Variants of a nanobody against a Streptomyces helicase associated domain-containing protein

The target is a helicase associated domain-containing protein from Streptomyces, possibly just one domain of it.

Target sequence: ITPEAAARRRTSRIYPASPGLAHARAYATLNGHLACSKDTHHDGFALGDWLTQKRRAARQGRLSPTTAHALENLDPWWCPPWPHPWQRTYQQAKLHHHTGQDHCPTLQQWTEQQRTHWTTLHPTQQKLLSAIGIHPG

Starting nanobody, numbered sequentially along its chain: EVQLVESGGGLVQPGRSLTLSCAASGSISDSDRMGWYRQAPGKQRELVAAIVGDTAGYADSVKGRFTISRDNAKNSIYLQMNSLRPEDTALYYCARASFFAAGFDYWGQGTQVTVSS

The predicted pose of the binder on its target:
Amino acid sequence: ITPEAAARRRTSRIYPASPGLAHARAYATLNGHLACSKDTHHDGFALGDWLTQKRRAARQGRLSPTTAHALENLDPWWCPPWPHPWQRTYQQAKLHHHTGQDHCPTLQQWTEQQRTHWTTLHPTQQKLLSAIGIHPG
Amino acid sequence: EVQLVESGGGLVQPGRSLTLSCAASGSISDSDRMGWYRQAPGKQRELVAAIVGDTAGYADSVKGRFTISRDNAKNSIYLQMNSLRPEDTALYYCARASFFAAGFDYWGQGTQVTVSS
Repeated sequence: ITPEAAARRRTSRIYPASPGLAHARAYATLNGHLACSKDTHHDGFALGDWLTQKRRAARQGRLSPTTAHALENLDPWWCPPWPHPWQRTYQQAKLHHHTGQDHCPTLQQWTEQQRTHWTTLHPTQQKLLSAIGIHPG
Repeated sequence: EVQLVESGGGLVQPGRSLTLSCAASGSISDSDRMGWYRQAPGKQRELVAAIVGDTAGYADSVKGRFTISRDNAKNSIYLQMNSLRPEDTALYYCARASFFAAGFDYWGQGTQVTVSS
């Protein structure tokens, strides 16, 4: 191991992650989640696509434990067992709840659909919705 | 209950700089997600910048011009705003999240920034 490699290893204790993980960290710091669309870019980096590929790797059991842990610390539901479009819309609903913004008509319709179809939701989805004031209809 | 108090707002000319401060009544830690929102008249509240530990995130509209920072010893966060534009005119709110993945739970009363000739 060269001195340069050793120095890089010591510096990596502070930031051992790939460039994609650095972008994910900045995105999650601002937004509070990693539930962005596949087309999302952060500073020119294709973050949405990168996360989609990491989710695929995780579901196949091929994602390194270090990367999985880092992503989980940013958003415990970065790779949920339910469809990603649900998680993305949930995060929009959560943002409106916390900022006091009125839901747009599409989000209002989505919310009512969750209430109507409550028993088909994963128990954790029910918990997440309850925490933002959405309850069965 | 944490209280957040913003200060440092004012009237400035376009192209000038301003630093906003936010003092927290309780302790803040590196694991707390702290941020700045702004709301212009007739517009929705917009997240501008947030910080957790040494990691910062910025809205595209302010990237390269605004810098968020934290001083845990003073229980404070700051927003350095450079190259101000008229569209940055807004009431700026400091915010704190109770949970990492949750939205912001605590808000200040806001400090007005007006960018005008």

All structures and outcomes here come from computed models of the interface, and none has been measured.

With lysine in place of Arg33, does the nanobody still hold onto the target as well as before? No, it is predicted to hold on less well. In CDR1, Arg33 hydrogen-bonds to the backbone of target Leu30 and rests against target Gly32, whereas the mutant cannot be placed reliably. Lysine keeps the positive charge, so arginine's reach and broad, hydrogen-donating tip probably matter more than charge alone. The starting design remains the running best.

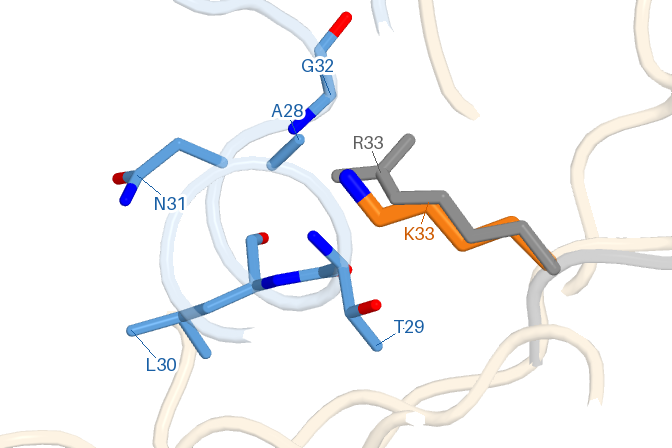
Lysine in place of Arg33, overlaid on the earlier pose, with the old side chain gray, the new one orange and target Ala28 through Gly32 blue. Throughout, dashed lines are the polar contacts of just the one model drawn; some don't hold up in repeat predictions, and the text doesn't count them.

Should histidine in place of Ile51, together with tyrosine in place of Gly103, boost binding? No, expect a decline. Ile51 in CDR2 only grazes target Thr29, as Gly103 in CDR3 does target Lys94 and His98. With both replaced, the model finds no dependable binding arrangement. Either new ring might crowd its surroundings, but the two effects cannot be separated.

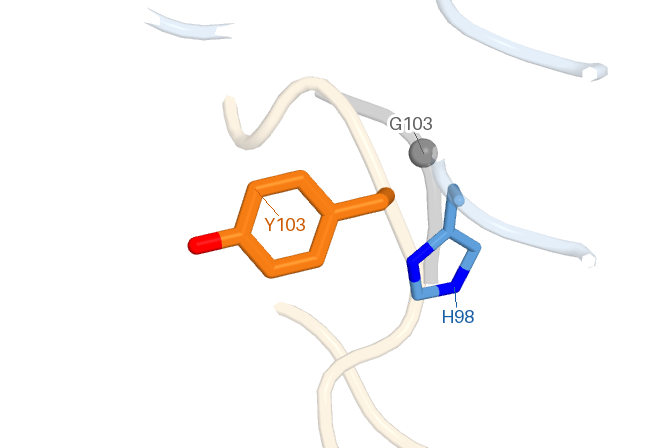
Tyrosine in place of Gly103, shown with target His98.

Is the mutant with isoleucine in place of Phe100 and asparagine in place of Ala101 a better binder than the running best? Yes, it is predicted to be far better. In CDR3, Phe100 lies against target Asn73 and Leu74, while isoleucine keeps Leu74 and meets Ala28 and Thr29 on a target helix. Asn101 retains alanine's backbone hydrogen bond to target Lys94 and adds contact with target Pro76. A branched side chain may fit between the helices better than a flat ring, though neither edit can take the credit alone. Both are carried forward.

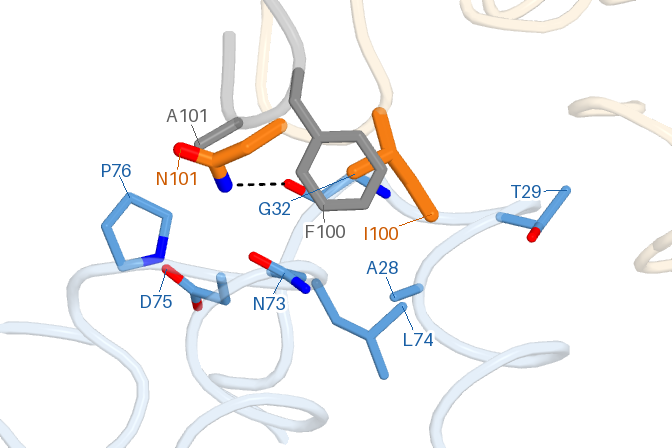
Isoleucine in place of Phe100 and asparagine in place of Ala101, with target Ala28, Thr29, Gly32 and Asn73 through Pro76.

Does the nanobody hold on as well with proline in place of Gly103? Yes, and the prediction is that it holds on better. Glycine only brushes target Lys94 and His98, but proline's ring settles against His98, although binder Trp107 loses its contact with target Thr99. Proline offers a compact nonpolar surface and may also steady CDR3. It joins the running best.

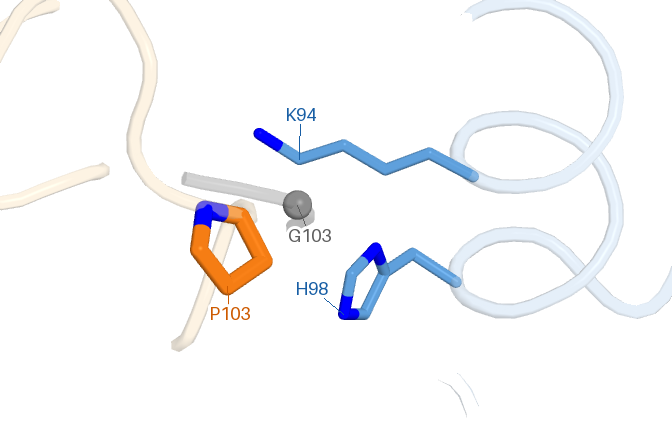
Proline in place of Gly103, with target Lys94 and His98.

Is asparagine in place of Asp54 likely to strengthen binding? No, expect essentially no change. Neither residue makes lasting contact with the target from this CDR2 position, which suggests that the negative charge matters little. The running best keeps aspartate.

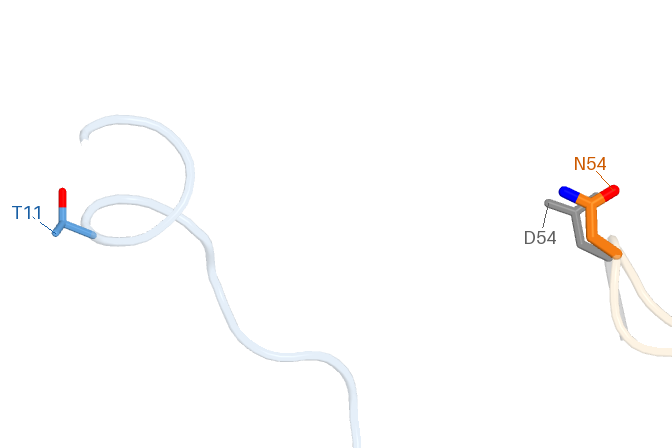
Asparagine in place of Asp54, with target Thr11.

Does glutamine in place of Arg33 make a better binder than the running best? No, it makes a far poorer one in the model. Arg33 now hydrogen-bonds to the backbone of both target Thr29 and Leu30, and the mutant has no trustworthy placement. These target residues lie near the end of a helix, where backbone carbonyls are often free to accept hydrogen bonds. Glutamine can donate such bonds, but its shorter, neutral side chain probably serves this spot poorly.

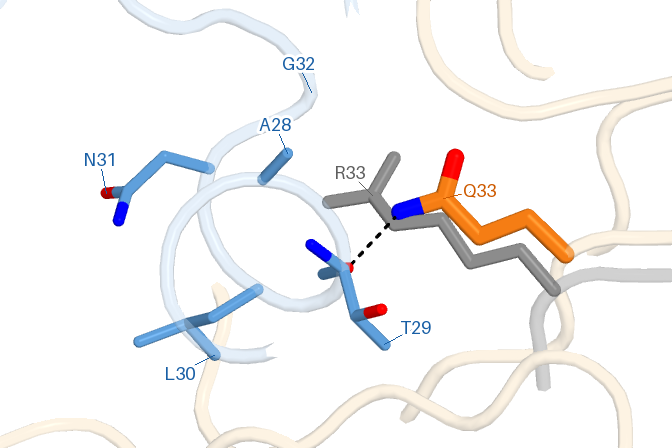
Glutamine in place of Arg33, with target Ala28 through Gly32.

With histidine in place of Arg33 and tyrosine in place of Thr55, is the hold on the target as good as before? No, the computed hold is weaker. Histidine keeps the bond to the backbone of target Thr29 but loses the one to Leu30. In CDR2, Thr55 touches target Arg25 and Ala26, while tyrosine touches only Arg25.

Elsewhere, binder Ala50 loses contact with target Thr29, and binder Asp60 comes close to the similarly charged target Asp43. New hydrogen bonds, from binder Asn101 to target Asp75 and from the backbone of binder Phe104 to target His98, apparently do not compensate. The decline cannot be assigned to one edit, and neither is kept.

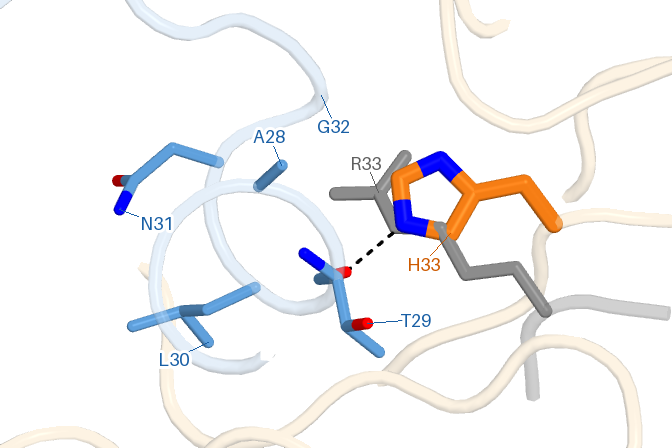
Histidine in place of Arg33, with target Ala28 through Gly32.

Should leucine in place of Ala50 give binding a boost? No, expect a steep decline. The methyl group of this CDR2 alanine sits against target Thr29 and Leu30, and with leucine no convincing complex emerges. Both side chains are nonpolar, so the likely problem is a lack of room against the helix.

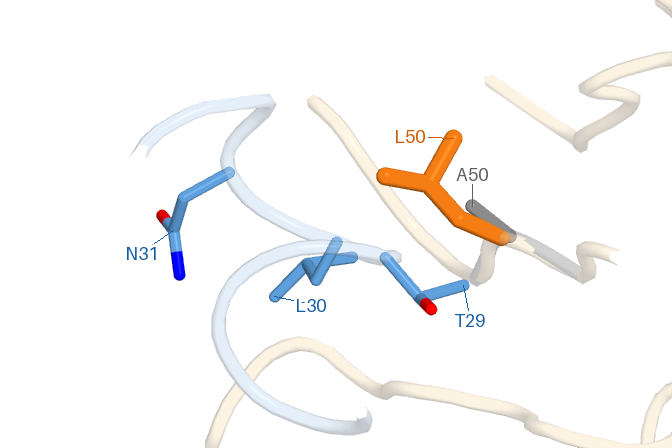
Leucine in place of Ala50, overlaid on the earlier pose, with target Thr29, Leu30 and Asn31.

Is the version with alanine in place of Gly57 and valine in place of Ile100 the better binder? No, it is predicted to be poorer than the running best. Gly57 in CDR2 skims target Ala26, Thr29 and Leu30, and alanine makes fuller contact with them. Valine keeps target Ala28 and Leu74 but loses Thr29, and binder Asn101 loses its backbone bond to target Lys94. The shorter valine may underfill its site, or the added methyl at position 57 may nudge the helix away. Added contact in one place does not guarantee a better interface overall.

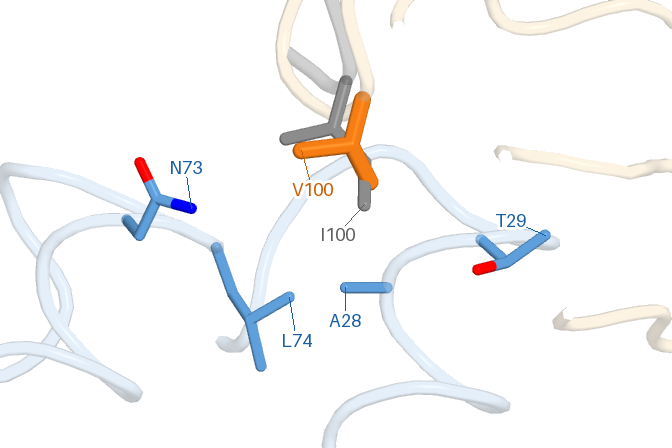
Valine in place of Ile100, with target Ala28, Thr29, Asn73 and Leu74.

Does the mutant with serine in place of Phe99 keep its grip on the target? Yes, and its modelled grip is better. Neither residue touches the target consistently from this CDR3 position, so the effect seems indirect. Nearby, binder Asn101 gains a hydrogen bond to the backbone of target Gly32 and gives up its contact with target Pro76. Removing the bulky ring may let the loop settle differently. Serine is carried into the running best.

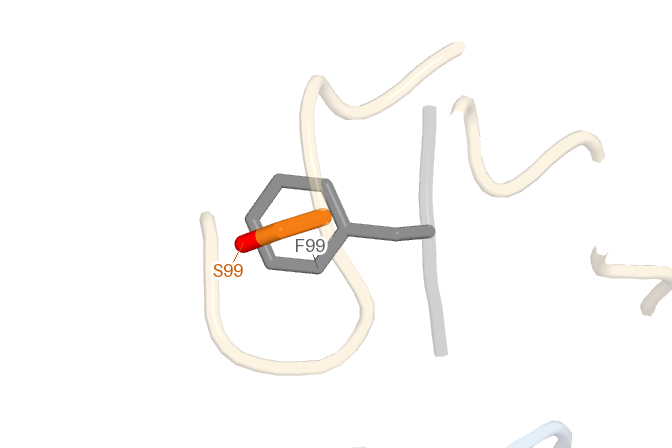
Serine in place of Phe99, with no target residue near enough to draw.

Can a boost be expected from phenylalanine in place of Ala50 plus glycine in place of Ile51? No, predicted binding falls sharply. The running best has Ala50 against target Thr29 and Leu30, with Ile51 just reaching Thr29, while the mutant's position on the target is uncertain. Crowding at position 50 would agree with the leucine result, although glycine at 51 could also loosen the base of CDR2.

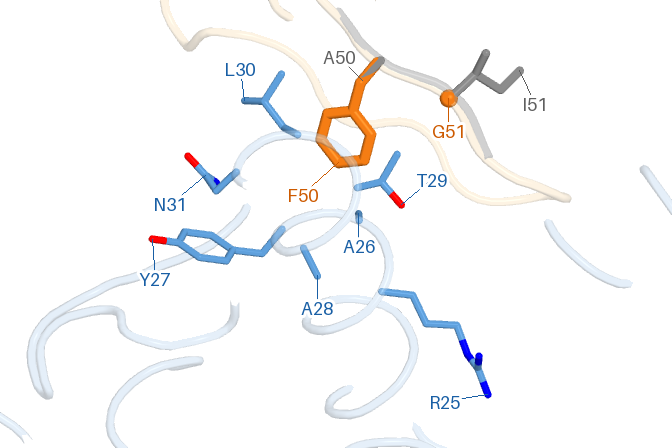
Phenylalanine in place of Ala50 and glycine in place of Ile51, overlaid on the earlier pose, with target Arg25 through Asn31.

Would tyrosine in place of Gly57 give a better binder than the running best? No, the computed result is far poorer. Glycine lies lightly against target Ala26, Thr29 and Leu30, and the tyrosine mutant cannot be positioned with confidence. Since even alanine's methyl reaches those residues, a large aromatic ring probably has nowhere to go.

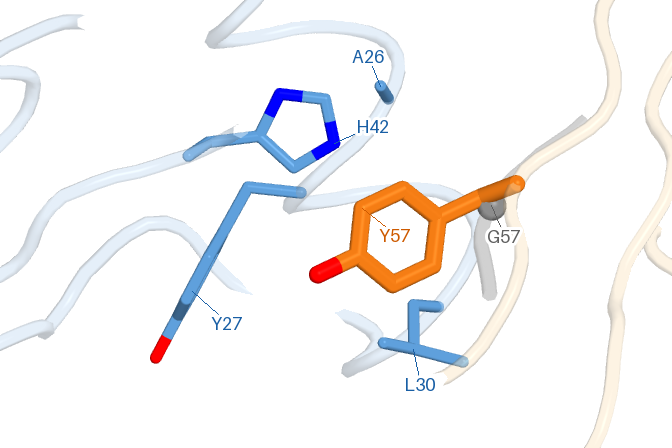
Tyrosine in place of Gly57, with target Ala26, Tyr27, Leu30 and His42.

With arginine in place of Ser98, does the nanobody hold on as well as before? Yes, about as well, according to the prediction. Neither side chain engages the target steadily from this part of CDR3, so the new charge appears to find no partner. Serine stays.

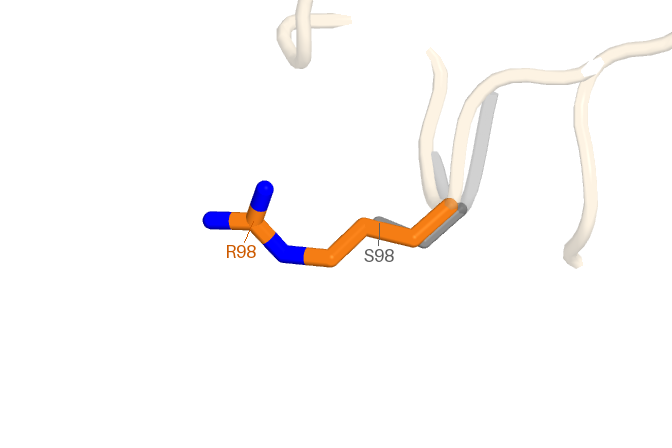
Arginine in place of Ser98, with no target residue near enough to draw.

Should threonine in place of Ala50, combined with tyrosine in place of Gly57, improve binding? No, expect a large drop. The original small residues both face target Thr29 and Leu30, with Gly57 also near target Ala26, and replacing them leaves no reliable model of the complex. Tyrosine at 57 causes a large predicted loss by itself, so this mutant says little about threonine at 50.

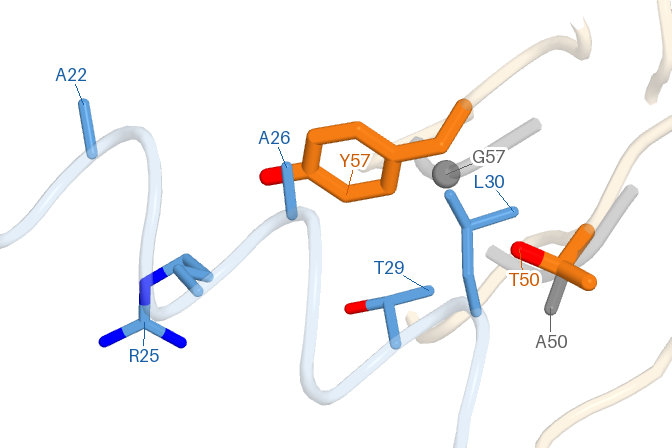
Tyrosine in place of Gly57 and threonine in place of Ala50, with target Ala22, Arg25, Ala26, Thr29 and Leu30.

Is the mutant with tyrosine in place of Asp54 a better binder than the running best? No, they are predicted to be on par. Like aspartate and asparagine, tyrosine forms no persistent target contact here, suggesting that the position lies outside the working interface. The edit is not kept.

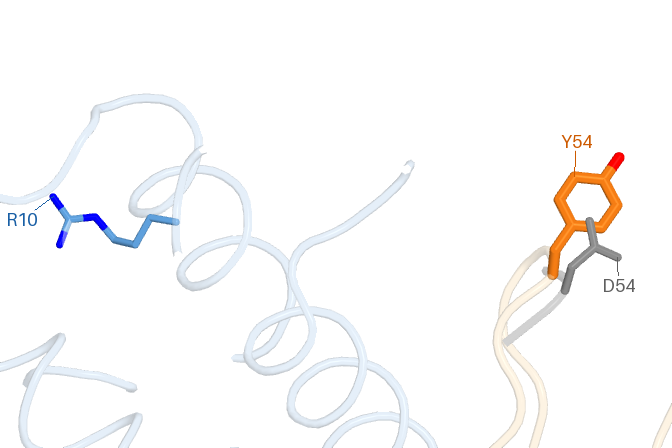
Tyrosine in place of Asp54, with target Arg10.

Which design is best overall? It is the one with serine in place of Phe99, isoleucine in place of Phe100, asparagine in place of Ala101 and proline in place of Gly103. Its interface is modelled with confidence, and it is predicted to bind far better than the starting design.

Its sequence is: EVQLVESGGGLVQPGRSLTLSCAASGSISDSDRMGWYRQAPGKQRELVAAIVGDTAGYADSVKGRFTISRDNAKNSIYLQMNSLRPEDTALYYCARASSINAPFDYWGQGTQVTVSS

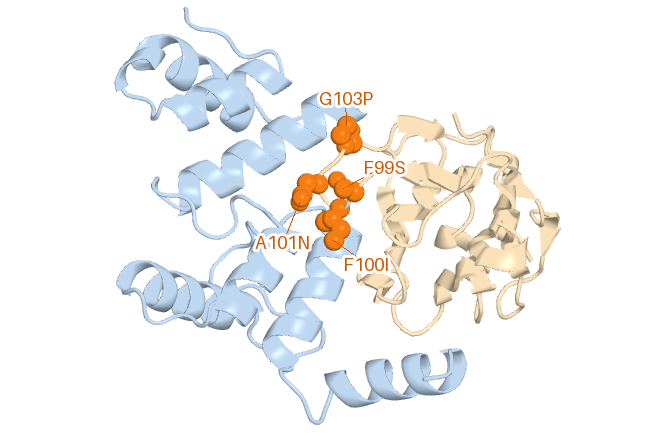
The whole final complex, with the target pale blue, the binder pale orange and the side chains that differ from the start as orange spheres.

What does this target want from a binder? The predictions favor a close fit around the target helix bearing Thr29 and Leu30. Binder Arg33 hydrogen-bonds to its backbone, while the nonpolar Leu47, Ala50 and Val52 cover its side and Thr55 meets target Arg25. From the framework, binder Lys63 forms a salt bridge with target Asp43, and binder Gln44 touches target Gln101.

In CDR3, they favor a branched, nonpolar isoleucine at 100, which in the final model lies against target Ala28 and Gly32, paired with a polar asparagine at 101 that bonds to the backbone of target Gly32 and Leu74 and, through its own backbone, to target Lys94. Proline suits position 103 against target His98, and serine is preferred to phenylalanine at 99.

The predictions argue against replacing binder Arg33 or putting bulky side chains at binder positions 50 and 57, where alanine and glycine fare best. The edits tried at binder positions 54 and 98 make little difference.